The target was N-formylglutamate amidohydrolase from Rhodobacterales.

Target sequence: MVLSANDPSPARFFGTEAAGPWLLTCEHAGHAVPQALGDLGLARADLLDHIGWDPGALALAEALADRLGARGVAQPYSRLVIDCNRPAAAPDLMPAISDARLVPGNDGLSEAARAARWEQIHQPYHAAVAAARVGRSALVSVHSFTARKQGGAPRTTEIGVLARDGNALFRHLMAGLSEAWPGPVVANDPYEIEDDSDYTIPVHAEPHGLPHVLLEVRNDLLADDAGVTRVAAALAGVLKGFTP

Starting minibinder: MSREIERLYDRIFALFEDPDISADDREARYRALDEILERRIESSDDEDDKRILENLQWEMRRMRKGRF

This is the structural model for those sequences.
Amino acid sequence: MVLSANDPSPARFFGTEAAGPWLLTCEHAGHAVPQALGDLGLARADLLDHIGWDPGALALAEALADRLGARGVAQPYSRLVIDCNRPAAAPDLMPAISDARLVPGNDGLSEAARAARWEQIHQPYHAAVAAARVGRSALVSVHSFTARKQGGAPRTTEIGVLARDGNALFRHLMAGLSEAWPGPVVANDPYEIEDDSDYTIPVHAEPHGLPHVLLEVRNDLLADDAGVTRVAAALAGVLKGFTP
Amino acid sequence: MSREIERLYDRIFALFEDPDISADDREARYRALDEILERRIESSDDEDDKRILENLQWEMRRMRKGRF
Repeated sequence: MVLSANDPSPARFFGTEAAGPWLLTCEHAGHAVPQALGDLGLARADLLDHIGWDPGALALAEALADRLGARGVAQPYSRLVIDCNRPAAAPDLMPAISDARLVPGNDGLSEAARAARWEQIHQPYHAAVAAARVGRSALVSVHSFTARKQGGAPRTTEIGVLARDGNALFRHLMAGLSEAWPGPVVANDPYEIEDDSDYTIPVHAEPHGLPHVLLEVRNDLLADDAGVTRVAAALAGVLKGFTP
Repeated sequence: MSREIERLYDRIFALFEDPDISADDREARYRALDEILERRIESSDDEDDKRILENLQWEMRRMRKGRF
């Protein structure tokens, strides 16, 4: 067992239980590490940095849920423990290297240790998402990204809107958000959804024909309550106009 | 992590940091590094080294596409 009774559930619910069209997910919502895994051999600062979680993303997801009347599911463990937006075969599911930093607690993991994290965190989280999706007609996955990766150029995109199938929600949000947000809003930037690197959208939205987007907001925009409020207001203002 | 892997690590992250390398030269150096990583992954007898090399190759490929 990697999780004990004192460790949080891998699925944290937020928002309304009431019927309605919106489901929000947040796969990198926190930086918790199971007690059995200590600190993964990381300095506290590294665990709290963007390699460990998506700073501001949960706050944004909660603000969106309040504005939309949405149901939400968040995954509270650091993505370094196991990345719940990665498929089982991904080389960075439990990475030993992330953005030029070593993760010693992931070096030399046995097959049993790897299976335990999958079975006790990844599987239950996605079972919770699947259950919460029932009766919902749109899915928004909420993420944040760093303005600059180590060794990389500054990234000018402020809000990335990701979907690979051109679904109705994606088109609606791209059309409205270019007017509602003054900074750069870019389709499929800084990332693209791919089968070998993404899980939530390919598993929970695409096979069901569910209108969806994955949002990537630059995390400096989410550094305080005012920033979260501004981004949430712009996003919710556009999303409310969508008819699934 | 071996000294060879540390040197590959350093070369990969330095490649994307230098703004003066032309796009064609960066692509050529990227392909050379990717081939080195592929060979080392195939030839490695140490499972821990193999996982680190696979993780590193994955990171490099995503950096090339502007990911992370």

All structures and binding effects described here were predicted by computation, and none was measured.

## Mutant 1

In p.Phe13Tyr + p.Arg51Leu + p.Arg67Thr, the binder gave up a phenylalanine resting on target Ala100, an arginine salt-bridged to target Glu111, and an arginine grazing target Lys149. Predicted binding vs. the running best, here the starting design: weaker. No reliable bound structure emerged. Losing the salt bridge was a plausible cause, though the substitutions could not be separated.

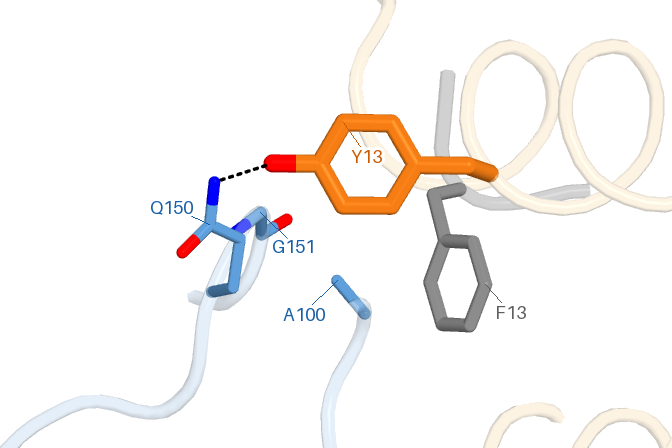
Binder p.Phe13Tyr with target Ala100, Gln150 and Gly151, showing the old side chain in gray, the new one in orange and target residues in blue. Dashes in these pictures mark polar contacts in a single prediction; the text goes by what most predictions agree on, which may be fewer bonds.

## Mutant 2

The substitution p.Leu56Ala shortened a leucine in the binder's third helix that lay against target Ile97. For this mutant, predicted binding was lower, and its position on the target was uncertain. Alanine was probably too short to cover the hydrophobic isoleucine.

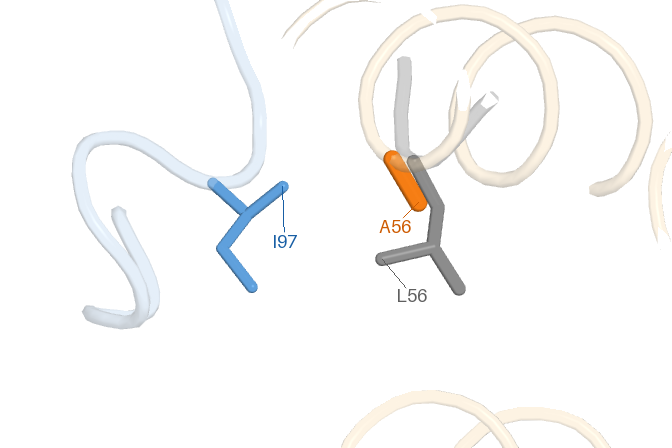
Binder p.Leu56Ala beside target Ile97.

## Mutant 3

Next came p.Asn55Leu + p.Arg67Trp. Binder Asn55 had nestled against target Pro95 and Ile97 and hydrogen-bonded to the backbone of Ala96 and Ile97, while binder Arg67 only brushed target Lys149. The mutant was predicted to bind less tightly than the running best and had no dependable placement. Leucine's side chain cannot form hydrogen bonds, which made position 55 the likelier culprit.

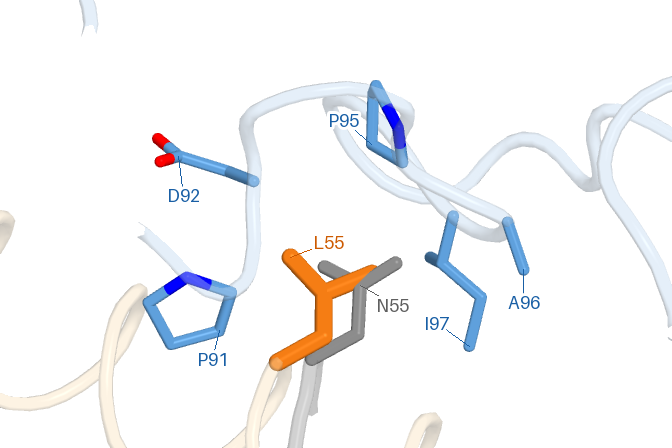
Binder p.Asn55Leu with target Pro91, Asp92, Pro95, Ala96 and Ile97.

## Mutant 4

In p.Glu17Arg + p.Gly66Lys, one substitution changed a first-helix residue whose backbone hydrogen-bonded to that of target Gly151, and the other a glycine skimming target Pro190. Modelled with the target, the mutant was seemingly a weaker binder, with no settled binding mode. The old contacts did not explain this, since arginine retains the same backbone groups.

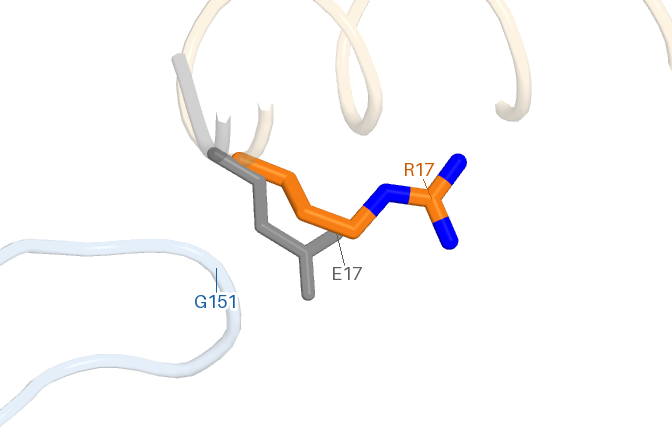
Binder p.Glu17Arg, overlaid on the earlier design's pose, with target Gly151.

## Mutant 5

Before p.Met1Asn + p.Trp58Asn + p.Arg62Ser, binder Met1 touched target Leu102. Binder Trp58 covered target Pro91, Asp92, Asp196 and Ser197 and hydrogen-bonded to Asp92, and binder Arg62 hydrogen-bonded to target Ser197, close to the like-charged Arg86. Once these substitutions were made, the binder was expected to grip more loosely than the running best. It could not be placed with confidence, perhaps because the small polar replacements together removed too much packing surface.

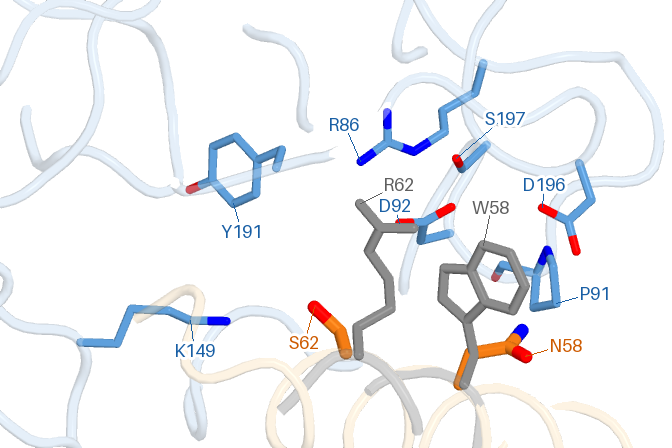
Binder p.Trp58Asn + p.Arg62Ser, overlaid on the earlier design's pose, with target Arg86, Pro91, Asp92, Lys149, Tyr191, Asp196 and Ser197.

## Mutant 6

Both substitutions in p.Glu6Leu + p.Phe13Tyr lay in the binder's first helix, where Glu6 had no consistent contact and Phe13 rested on target Ala100. Predicted binding vs. the running best: stronger. Both were carried forward.

Binder Leu6 grazed target Leu102, and Tyr13 stayed on Ala100. Binder Met1 also gained packing on target Ile97 and a backbone hydrogen bond to Asp107. A less polar helix face may have suited this hydrophobic target loop, though neither substitution could be credited alone. The result also shifted suspicion in mutant 1 toward the lost arginines.

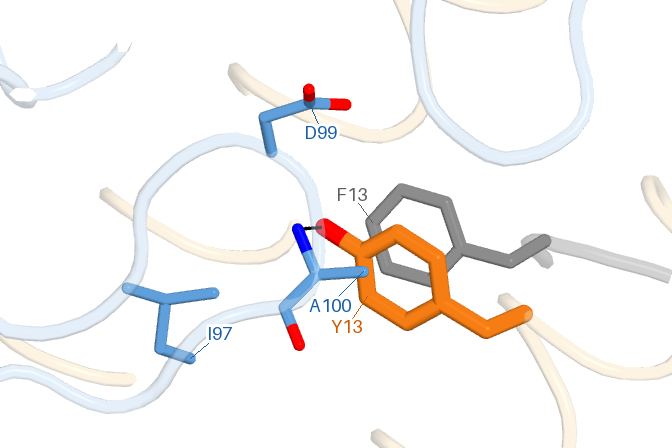
Binder p.Phe13Tyr with target Ile97, Asp99 and Ala100.

## Mutant 7

Here p.Asn55Leu was made by itself, replacing the amide bonded to the backbone of target Ala96 and Ile97. For this mutant, predicted binding was far lower, and no trustworthy complex resulted. Leucine is about the size of asparagine, so the likely problem was leaving the loop's polar backbone without a partner.

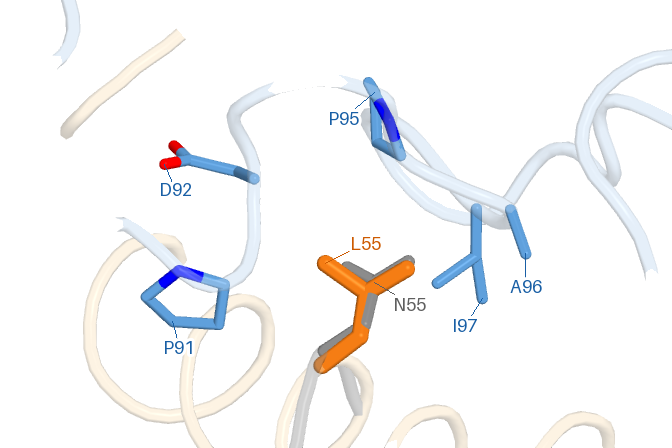
Binder p.Asn55Leu beside target Pro91, Asp92, Pro95, Ala96 and Ile97.

## Mutant 8

In p.Leu6Ala + p.Glu17Gln + p.Asp48Glu, the outgoing leucine had grazed target Leu102, the glutamate had hydrogen-bonded to target Gln150, and the aspartate had leaned on target Gly108. The mutant was predicted to bind less tightly than the running best.

Binder Ala6 and Gln17 made no lasting contacts, and Met1 left target Ile97. Binder Glu48 gained a hydrogen bond to the backbone of target Gly108 but brought its negative charge near Asp107. Repulsion and lost contacts may together have outweighed that bond.

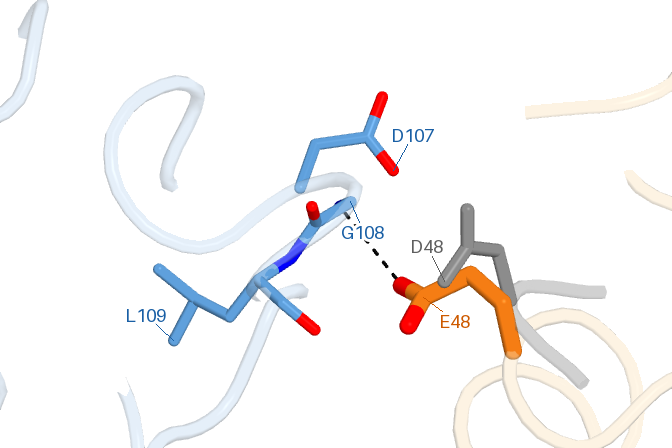
Binder p.Asp48Glu with target Asp107, Gly108 and Leu109.

## Mutant 9

The pair p.Glu59Gln + p.Met63Val altered the third helix. Binder Glu59 had hydrogen-bonded to the backbone of target Asp99, despite lying near the like-charged Asp92, and binder Met63 had just reached target Gln150. As modelled, the mutant was seemingly a much weaker binder and lacked a clear docking position. A neutral amide may accept that backbone bond less well than a carboxylate, although valine, a poor helix former, could also have contributed.

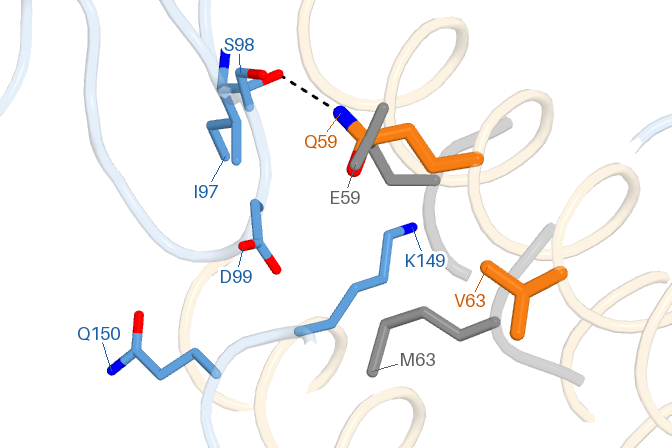
Binder p.Glu59Gln + p.Met63Val with target Ile97, Ser98, Asp99, Lys149 and Gln150.

## Mutant 10

The substitution p.Met1Phe changed the binder's N-terminal residue, which touched target Ile97 and Leu102 and bonded through its backbone to Asp107. Once it was made, the binder was expected to grip more tightly, and this mutant became the running best.

Binder Phe1 kept the backbone bond and spread over target Ala96, Leu102, Val103, Pro104 and Asp107, while binder Ile52 gained contact with Ala96. The broad ring probably filled this largely nonpolar patch better than flexible methionine had.

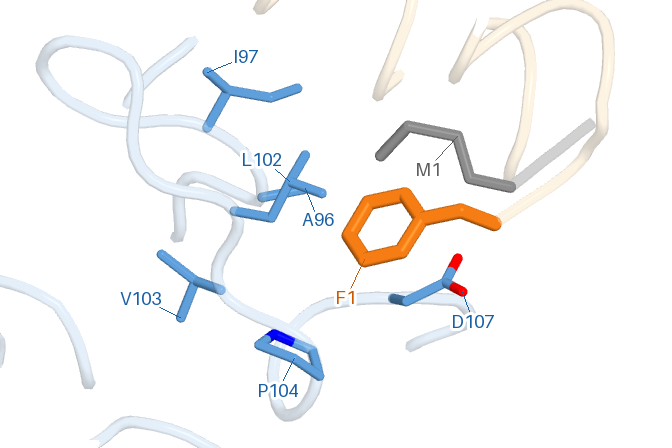
Binder p.Met1Phe with target Ala96, Ile97, Leu102, Val103, Pro104 and Asp107.

## Mutant 11

Next was p.Tyr13Phe + p.Glu59Arg + p.Phe68Met. In the running best, binder Tyr13 lay on target Ile97 and Ala100 and hydrogen-bonded to the Ala100 backbone. Binder Glu59 bonded to the backbone of target Asp99, and Phe68 had no regular partner. Predicted binding vs. the running best: much weaker.

No credible bound arrangement was found. Arginine might have complemented nearby target Asp92, but it cannot accept a hydrogen bond as glutamate does. Removing the tyrosine hydroxyl may have added to the loss.

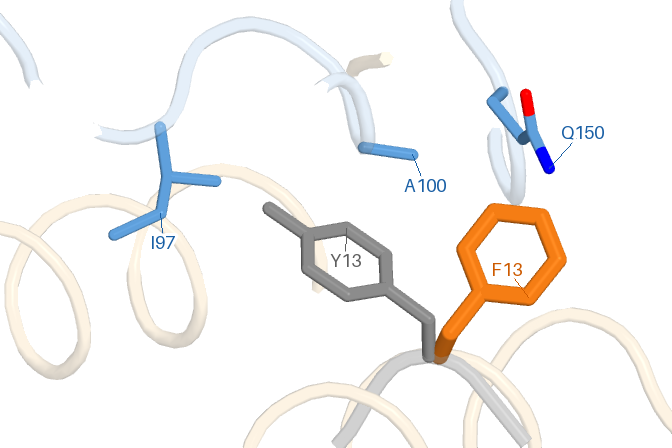
Binder p.Tyr13Phe, overlaid on the earlier design's pose, with target Ile97, Ala100 and Gln150.

## Mutant 12

In p.Trp58His + p.Arg62Asn, the binder exchanged the tryptophan spanning target Pro91, Asp92, Asp196 and Ser197, and the arginine near target Arg86. For this pair, predicted binding was steady, and the running best was unchanged.

Binder His58 kept the packing on target Pro91 and Asp92 and the hydrogen bond to Asp92, but did not reach Asp196 or Ser197. Binder Asn62 had no stable contact, and Glu59 was no longer close to target Asp92. Binder Asp48 bonded to the target's Gly108 backbone while nearing Asp107. A smaller hydrogen-bonding ring seemed adequate, though reduced repulsion may have offset lost packing.

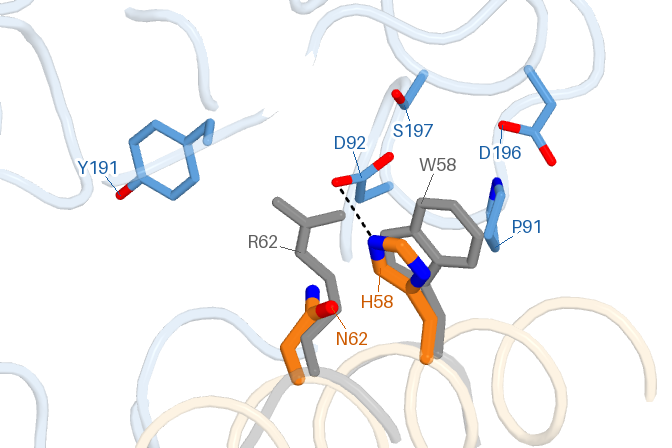
Binder p.Trp58His + p.Arg62Asn with target Pro91, Asp92, Tyr191, Asp196 and Ser197.

## Mutant 13

The single substitution p.Glu59Val replaced the carboxylate bonded to the backbone of target Asp99. Taken alone, it was predicted to make binding far less tight, and it left the complex poorly defined. Valine offers no side-chain acceptor and fits helices poorly. Those costs apparently exceeded any benefit from removing a negative charge near target Asp92.

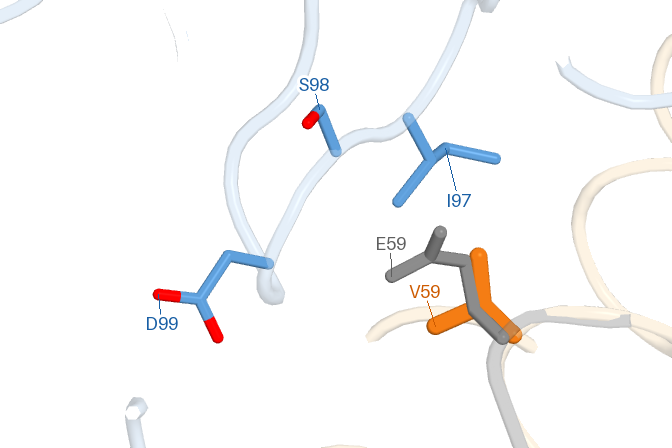
Binder p.Glu59Val with target Ile97, Ser98 and Asp99.

## Mutant 14

The substitution p.Asn55Leu was now made in the Phe1 background, where the asparagine still bonded to the backbone of target Ala96 and Ile97. The modelled mutant was seemingly a far weaker binder.

This time the contacts could be read. Binder Leu55 pressed against target Pro91, Asp92, Pro95 and Ile97 but made no hydrogen bonds. Binder Phe1 lost target Pro104 and its bond to Asp107, and binder Tyr13 lost target Ile97. The asparagine's bonds thus appeared to align the wider interface, a role that extra packing could not fill.

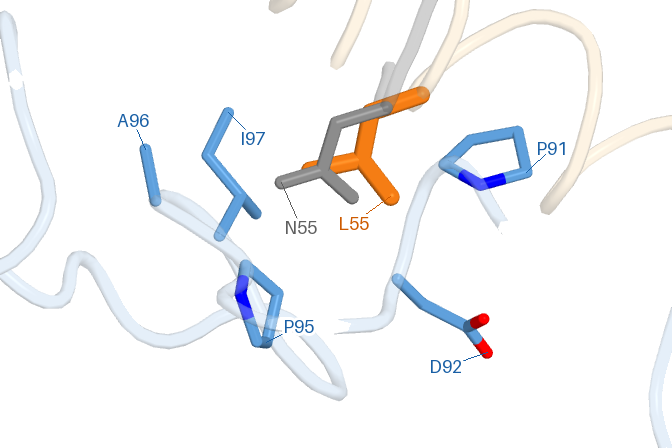
Binder p.Asn55Leu among target Pro91, Asp92, Pro95, Ala96 and Ile97.

## Mutant 15

The neighboring substitutions p.Trp58Gln + p.Glu59Leu replaced the ring lying on target Pro91 and Asp92 and the carboxylate bonded to the Asp99 backbone. Once they were made, the binder was expected to grip much more loosely, and its placement became unreliable. Leucine favors helices, so the missing carboxylate fitted the results at position 59 better than helix strain did, though losing the ring may also have mattered.

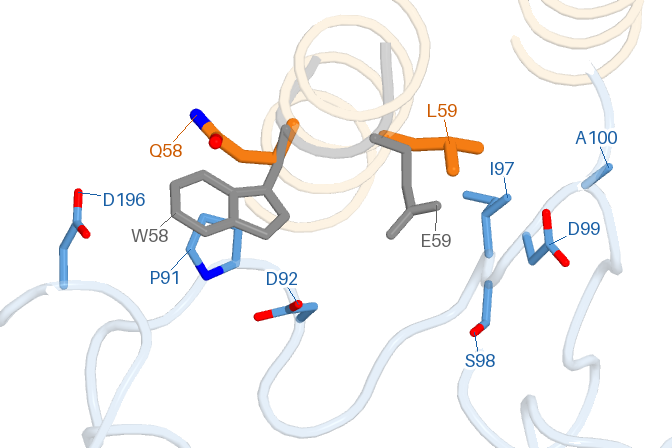
Binder p.Trp58Gln + p.Glu59Leu, overlaid on the earlier design's pose, with target Pro91, Asp92, Ile97, Ser98, Asp99, Ala100 and Asp196.

## Mutant 16

With p.Asn55Phe, an aromatic ring replaced the amide that held the backbone of target Ala96 and Ile97. Predicted binding vs. the running best: far weaker. No convincing complex was obtained. Like leucine, phenylalanine could not supply the hydrogen bonds, and its bulk may have crowded the loop.

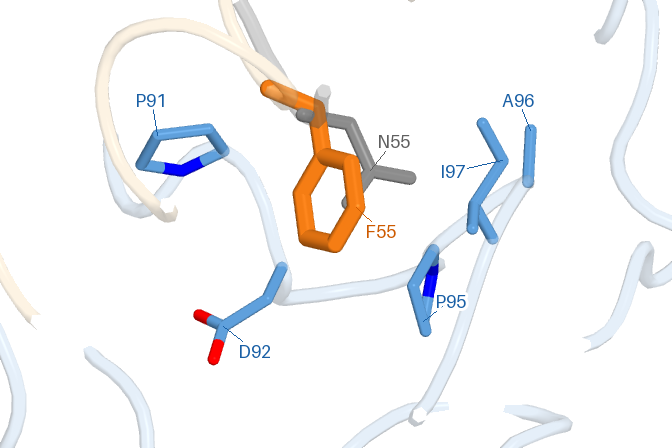
Binder p.Asn55Phe with target Pro91, Asp92, Pro95, Ala96 and Ile97.

## Mutant 17

In p.Phe1Ile + p.Phe16Asn + p.Arg51Asp, the binder gave up the ring on the target's Leu102 patch, a phenylalanine skimming target Gly151, and the arginine paired with target Glu111. For this mutant, predicted binding was far lower, with no well-defined binding mode. Aspartate would be expected to repel Glu111, and isoleucine to cover less of the patch, but their separate effects were unknown.

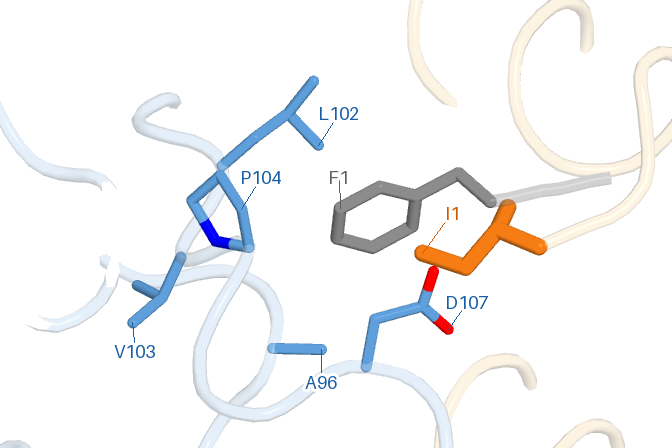
Binder p.Phe1Ile, overlaid on the earlier design's pose, with target Ala96, Leu102, Val103, Pro104 and Asp107.

## Mutant 18

Before p.Phe16Asn + p.Asp48Asn + p.Phe68Ile, binder Phe16 only brushed target Gly151, Asp48 leaned on target Gly108, and Phe68 made no consistent contact. The mutant was predicted to bind more tightly than the running best, and all three substitutions were kept.

Binder Asn16 hydrogen-bonded to the backbone of target Gln150. Binder Asn48 stayed against target Gly108 and bonded to its backbone and to Asp107, while Ile68 still had no regular partner. A neutral amide can donate a hydrogen bond to Asp107 where an acid would repel it, which plausibly helped, though no substitution was tested alone.

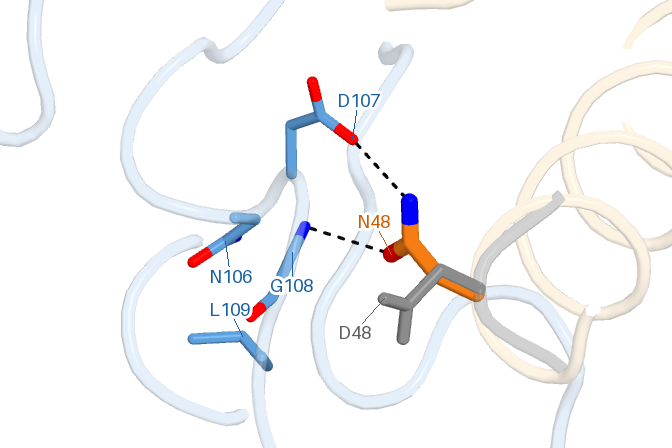
Binder p.Asp48Asn with target Asn106, Asp107, Gly108 and Leu109.

## Overall best design

Mutant 18 was the best overall. It carried p.Met1Phe + p.Glu6Leu + p.Phe13Tyr + p.Phe16Asn + p.Asp48Asn + p.Phe68Ile, had a confidently modelled interface, and was predicted to bind far more strongly than the starting design.

Final sequence: FSREILRLYDRIYALNEDPDISADDREARYRALDEILERRIESSDDENDKRILENLQWEMRRMRKGRI

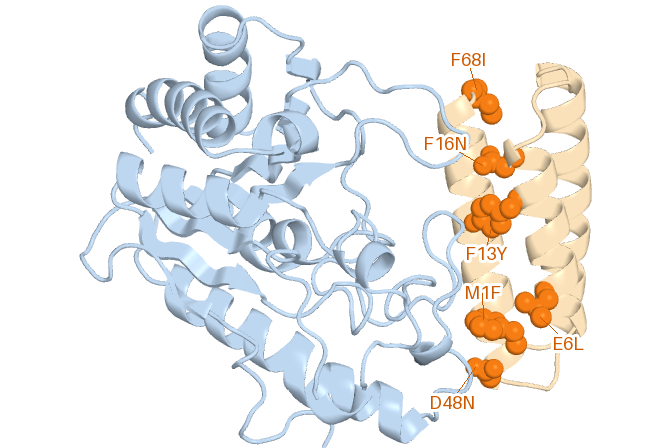
The whole final complex, with the target in pale blue, the binder in pale orange, and side chains that differ from the start as orange spheres.

## What the target wants from a binder

The predictions favored a binder that both covered the nonpolar side chains of the target loop from Pro95 to Pro104 and satisfied its backbone. Single substitutions gave the clearest evidence. The binder did best with an aromatic ring at position 1 on the target's Leu102 patch, leucine at 56 against Ile97, asparagine at 55 for the Ala96 and Ile97 backbone, and glutamate at 59 for the Asp99 backbone. Binder Tyr9, never varied, and Tyr13 covered target Ile97 and Ala100.

Combined substitutions gave more tentative support to binder Arg51 opposite target Glu111, a neutral amide at 48 beside Asp107, and hydrogen-bonding residues at 16 and 17 near Gln150. At binder position 58, the models favored a ring able to bond to target Asp92, either tryptophan or, alongside Asn62, histidine.

The predictions argued against hydrophobic replacements at binder position 55, a shorter side chain at 56 and, less firmly, an acid at 48 or 51. Every mutant lacking binder Glu59 was predicted to bind far more weakly, so a nearby like charge was not by itself a reason to remove a residue that bonded to the target's backbone.